Side-chain replacements in a nanobody against a leucine-rich repeat protein

The target was a leucine-rich repeat domain-containing protein from Eggerthia catenaformis, possibly just one domain of it.

Target: MGTKAFTGESTIIGLRLADTITTVEENSFAENKNLKIFIAGKGLSELKNYSLYHSLELKEIYLNKDLRKIGAQSFVWCSSLEKVVIPGKTTDVHTAAFYNCSDMVNVYGVKGSSAEKAANYNKIPFREL

Starting nanobody: QVQLQESGGGSVQAGGSLTLSCAASGYTYSILIMGWFRQAPGKENEGVAAISISTGVTTYADSVKGRFTISRDNAKDTVYLRMNSLKPEDTAIYYCASLDLDKATLEYYQYWGQGTQVTVSS

In silico complex, binder last:
């Protein structure tokens, strides 16, 4: 799964994506059993719809401040997810990004951002960075 | 800034064990994740193991899973990499790294230690 959809110089353990990766496509890391921590590289501008779909062991996601968009159901069936850091003030977070996500998730972001609005709409705890 | 100091490298026979330490100093409250990377001669840098400072969540490269263990002390300023069942292909320079969030700029920074050599002879 993940290695087929992954291009560039990304780390396998999820400590950090390569800075040259701009987009995580639909299903890029779907069903990656070993991925527990996802860290965006500096160039990441978009998580497409379903991009981290069904990442069952994924617990923590650290996104960059320049990320433009998080698509619908990007984290659907990420049943172990505990922490998503969205530092971008203007990142457009689709309201359905967290649909059918973990009951344990907390969103960390900037007050007043789309991330806070999406978290609140889905009754997900929001914590200010 | 954060400074990272590795220790514990050395030479060992295949099948042996080593424990690496990485002590963080300076502005350590900004640290989100600490981890280990390695670079073998002629190869690209690869991630080995990482630990989230706030949660204790760990992750490992497939090549070291079951043999290596990353852990942190109670103060979260030092992490350890316990390496068991070492193989010649584990020979590399091991670098401690941290992922930090600057709250003023909301940018991630990654700091690196100077590296420590691990040599595993057959």
């Amino acid at each position: 799964m993940g290695t087929k959809a992954f291009t560039g110089e990304s780390t396998i353990i999820g400590l950090r994506l390569a800075d040259t990766i701009t987009t995580v496509e639909e299903n890029s890391f779907a069903e990656n059993k070993n991925l527990k921590i996802f860290i965006a590289g500096k160039g990441l501008s978009e998580l497409k719809n379903y991009s981290l779909y069904h990442s069952l062991e994924l617990k923590e996601i650290y996104l960059n401040k320049d990320l433009r968009k998080i698509g619908a159901q990007s984290f659907v069936w990420c049943s172990s997810l505990e922490k998503v850091v969205i530092p971008g003030k203007t990142t457009d977070v689709h309201t359905a990004a967290f649909y059918n996500c973990s009951d344990m998730v907390n969103v960390y972001g900037v007050k007043g951002s789309s991330a806070e609005k999406a978290a609140n709409y889905n009754k997900i705890p929001f914590r200010e960075l | 800034q954060v400074q990272l100091q590795e220790s514990g490298g050395g030479s060992v026979q295949a099948g042996g064990s080593l424990t690496l330490s990485c002590a963080a100093s300076g502005y350590t409250y900004s640290i989100l994740i600490m981890g280990w990377f390695r670079q073998a001669p002629g190869k690209e840098n690869e991630g080995v193991a990482a630990i989230s400072i706030s949660t204790g969540v760990t992750t490992y490269a497939d090549s070291v899973k079951g043999r290596f263990t990353i852990s942190r002390d109670n103060a979260k300023d030092t992490v350890y990499l316990r390496m068991n069942s070492l193989k010649p292909e584990d020979t590399a320079i091991y670098y401690c790294a941290s992922l930090d969030l600057d709250k003023a700029t909301l940018e991630y920074y990654q700091y690196w230690g100077q590296g420590t050599q691990v040599t595993v002879s057959s």

The site spanned target strands bearing I37, I39, E60, Y62 and K83, and loops bearing L15, R16 and K65. Numbering is sequential along each chain, not by an antibody scheme. All structures, and the scores behind each outcome, were computed rather than measured. Each variant was built on and compared with the incumbent, the best design so far.

The first variant combined S54Q and V57Y in the binder's CDR2. S54 had grazed target K83, while V57 lay against target I37, K59 and E60. The result was a large predicted loss, with no reliable pose. Tyrosine may have been too bulky, but neither replacement was tested alone.

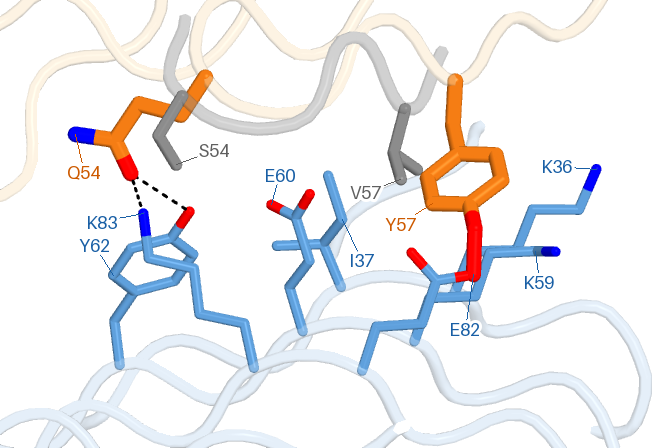
S54Q and V57Y near target I37, E60 and K83, with old side chains gray, new ones orange and target residues blue. The close-ups each come from a single predicted structure, whose polar contacts are dashed; the discussion ignores those that don't recur across predictions.

S54D alone changed the same serine beside target K83. This was a predicted gain and became the incumbent. The aspartate formed a salt bridge with that lysine, which probably outweighed the repulsion from nearby target E60.

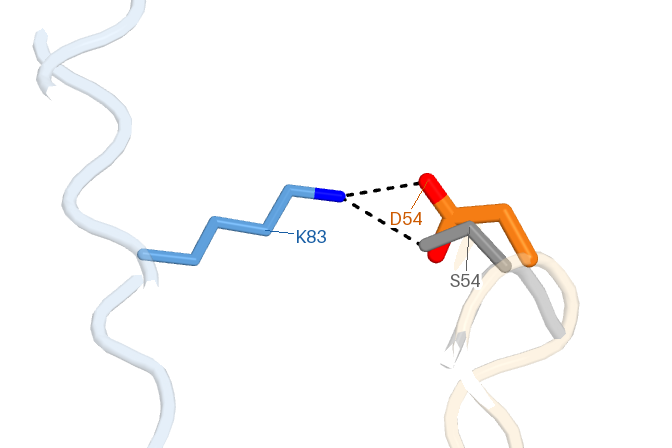
S54D beside target K83.

Next came I33V in CDR1 and A50L in CDR2. I33 had packed against target I37, I39 and Y62, whereas A50 only brushed target G14 and I37. The pair was superior by the score and was kept. In a shifted pose, V33 retained I39 and Y62, and L50 reached L15 and I37, plausibly covering hydrophobic surface that alanine was too short to bury.

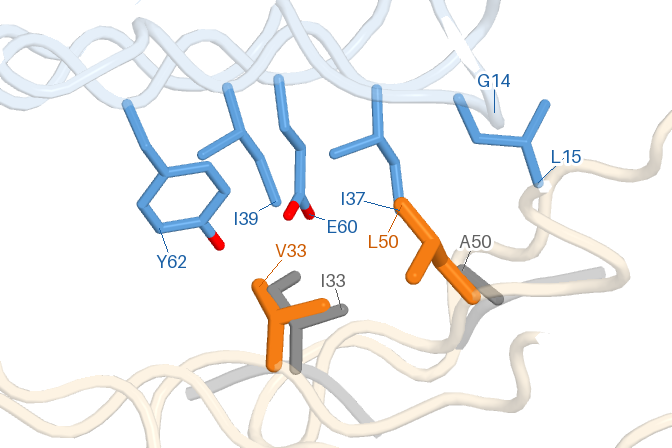
I33V and A50L among target L15, I37, I39 and Y62.

L32A, L50D and S52Y altered three contacts together. On the target, CDR1's L32 had touched Y62, L50 had covered L15 and I37, and CDR2's S52 had hydrogen-bonded to E60 and Y62. A large predicted loss followed, and no dependable pose emerged. Burying a charge or crowding the serine's site could each explain it.

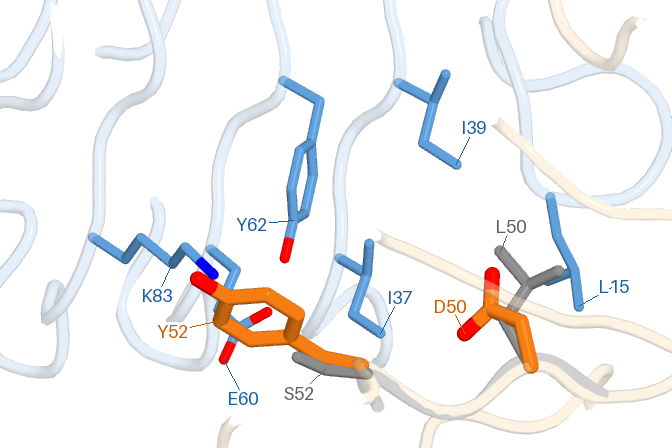
L50D and S52Y laid onto the earlier pose, near target L15, I37, E60 and Y62.

In CDR3, L99F, Y108W and Q110E came together. L99 had contacted target I39 and Y62. Y108 had rested on target Y62, L63, N64 and P87, with a hydrogen bond to the L63 backbone, and Q110 had hydrogen-bonded to target R16. A predicted gain made this the incumbent. F99 now packed against R16 and I39, W108 against I39 and Y62, and E110 formed a salt bridge with R16, though near target D19. Charge pairing may have helped, but no replacement was isolated.

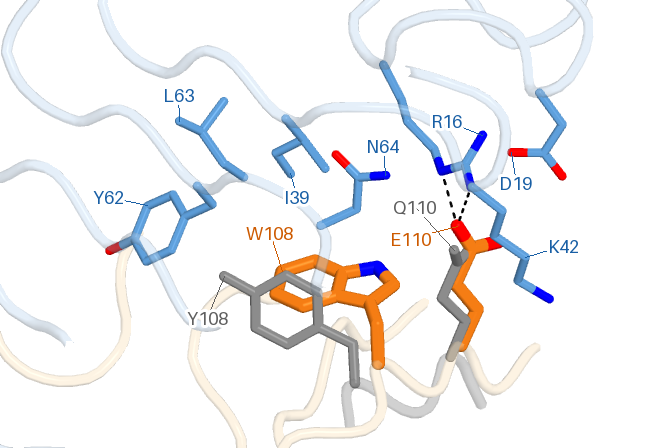
Y108W and Q110E with target R16, D19, I39 and Y62.

L32Y and W108D replaced a leucine touching target Y62 and a tryptophan touching target I39 and Y62. The score was essentially unchanged, so the incumbent stayed. Y32 made no lasting contact and D108 met target N64, suggesting that the original packing was dispensable.

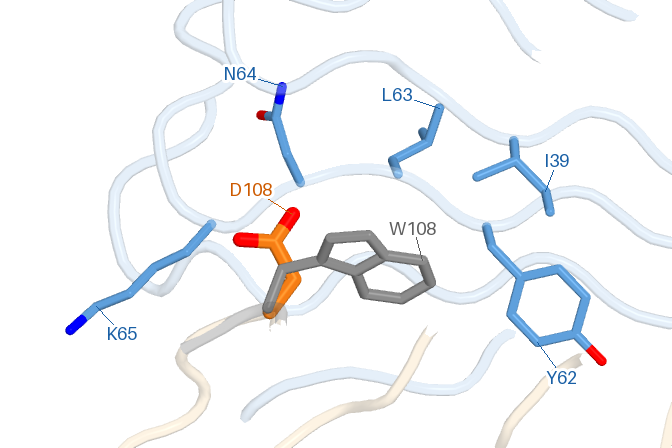
W108D near target I39, Y62 and N64.

S52E exchanged the serine hydrogen-bonded to target E60 and Y62 for an acid. This variant was far inferior by the score. The pose moved, and glutamate pressed against both residues without either hydrogen bond. Lost bonding and extra bulk were likely causes, compounded by a negative charge beside E60.

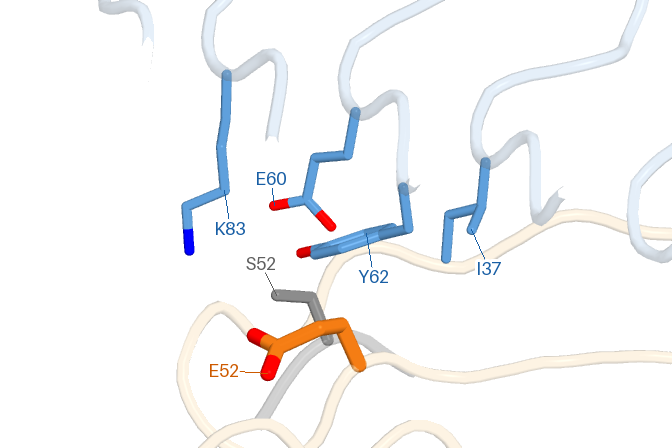
S52E beside target E60 and Y62.

V33I and V57T changed one valine on target I39 and Y62 and another on target I37, K59 and E60. Neither a gain nor a loss was predicted, and the pair was not kept. Both positions retained their partners, and threonine, shaped much like valine, added a hydrogen bond to E60 with no evident net benefit.

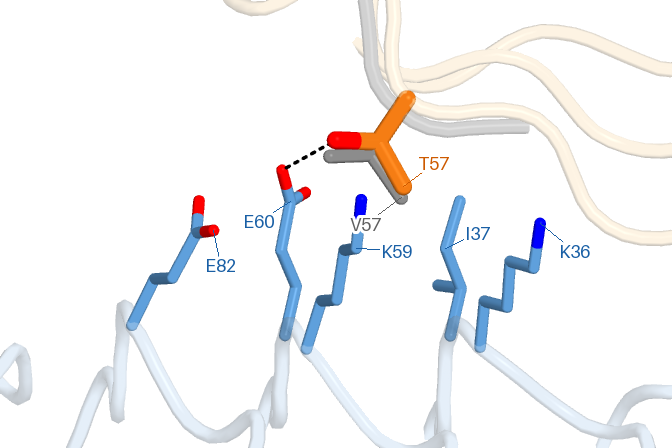
V57T against target I37, K59 and E60.

The next variant carried S52T, L106F and E110M. On the target, S52 had bonded to E60 and Y62, CDR3's L106 had touched P87 and L129, and E110 had paired with R16. The predicted loss was large. In an altered pose, F106 additionally reached target K89 and V110, but M110 hardly met R16, and T52 lacked serine's hydrogen bonds despite retaining a hydroxyl. The missing polar contacts probably mattered, though the blame could not be divided.

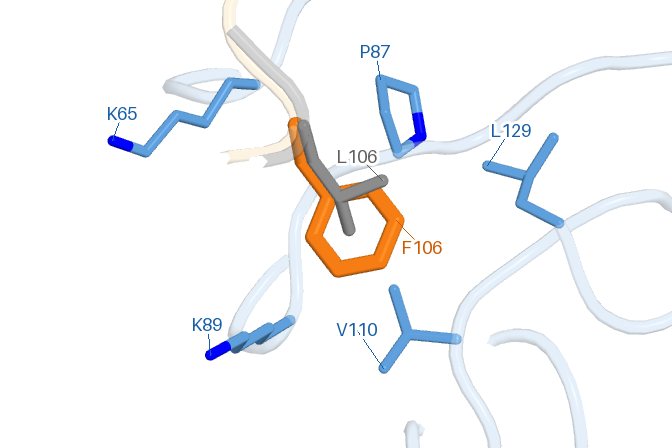
L106F among target P87, K89, V110 and L129.

S52I, on its own, put a hydrocarbon where serine had bonded to target E60 and Y62. It proved far inferior by the score. Isoleucine packed against target I37 and E60, the pose shifted, and binder L50 lost target L15. Since an uncharged replacement also fared badly, this position apparently needed serine's small size, its hydrogen bonds, or both.

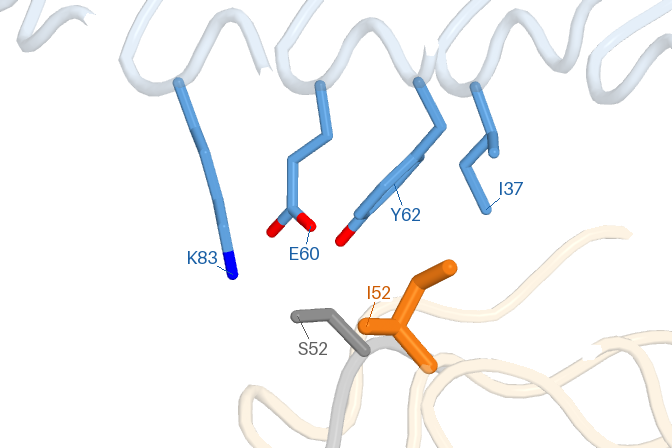
S52I near target I37, E60 and Y62.

V33I, at the valine on target I39 and Y62, was then paired with T55S, at a CDR2 threonine that packed against and hydrogen-bonded to target E60. The variant scored level with the incumbent, which remained. I33 kept its partners and S55 kept the hydrogen bond, so a hydroxyl seemed sufficient there. Binder D54 lost its salt bridge, and the contacts did not explain why that cost nothing overall.

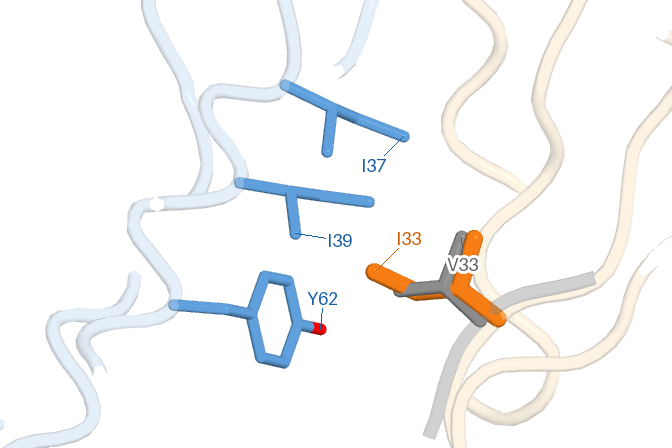
V33I near target I37, I39 and Y62.

S52L and T58V, both in CDR2, replaced the serine bonded to target E60 and Y62 and a threonine skimming target K36. They brought a large predicted loss and no credible pose. Leucine was the likelier cause, given the earlier results at position 52.

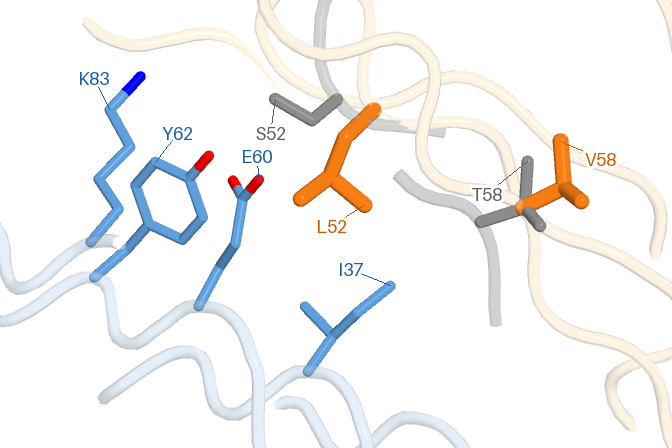
S52L and T58V, with target I37, E60, Y62 and K83.

I51P, D54Y and V57A also fell within CDR2. I51 had made marginal contact with target I37, D54 had paired with target K83, and V57 had lain on target I37, K59 and E60. The combination was far inferior by the score, and its placement was uncertain. Proline may have distorted the backbone, while the other replacements removed a charge and trimmed a packing side chain.

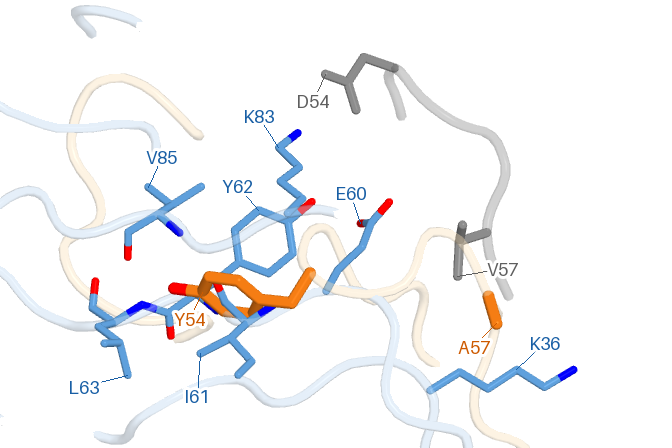
D54Y and V57A laid onto the earlier pose, near target K36, E60 and K83.

L32F and F99S changed the leucine on target Y62 and the phenylalanine on target R16 and I39. The prediction hardly moved, and the incumbent stood. Neither new residue held a stable contact, implying that these positions contributed little.

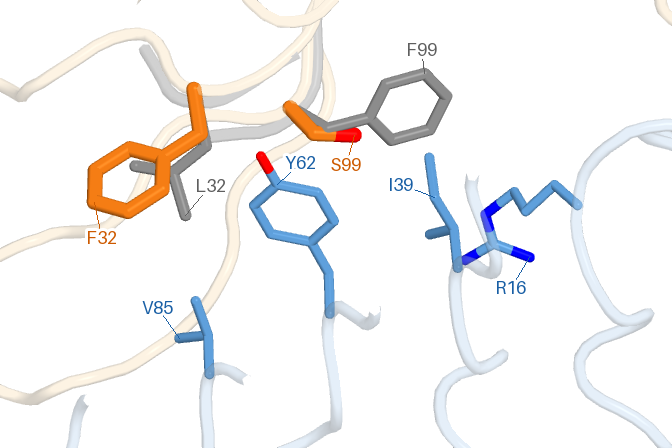
L32F and F99S near target R16, I39 and Y62.

V33I alone restored the starting residue where valine touched target I39 and Y62. By the score, it was a tie, and valine stayed. Isoleucine touched the same two residues, which suggested that A50L had supplied the earlier gain shared with I33V.

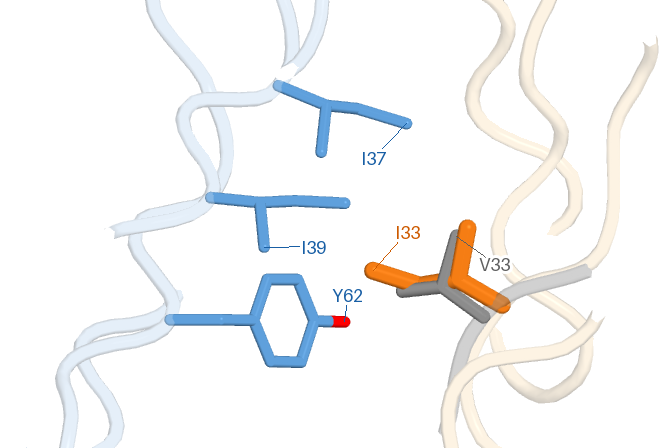
V33I beside target I39 and Y62.

The best design overall carried I33V, A50L, S54D, L99F, Y108W and Q110E. It was far superior to the start by the score, with a confidently predicted interface.

Final nanobody: QVQLQESGGGSVQAGGSLTLSCAASGYTYSILVMGWFRQAPGKENEGVALISIDTGVTTYADSVKGRFTISRDNAKDTVYLRMNSLKPEDTAIYYCASFDLDKATLEWYEYWGQGTQVTVSS

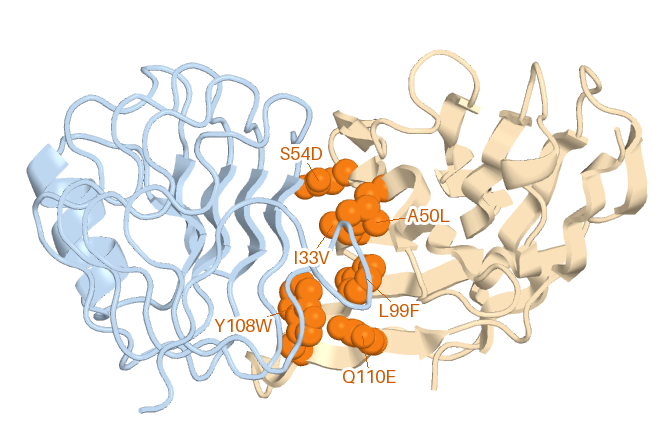
The whole final complex, with target pale blue, binder pale orange and side chains differing from the start as orange spheres.

Against this target, the predictions favored a closely fitted CDR2: serine at binder position 52 bonding to target E60 and Y62, leucine at 50 covering target L15, I37 and I39, and aspartate at 54 facing target K83. A hydroxyl at binder 55 and a valine-sized residue at 57 accompanied these. In CDR3, glutamate at 110 suited target R16, although its own contribution was unproven. Binder position 33 accepted valine or isoleucine, and 32, 99 and 108 tolerated quite different side chains in the pairs tried. The predictions argued most clearly against anything larger than serine at 52, and more tentatively against a charge at 50, proline at 51, or a large size change at 57.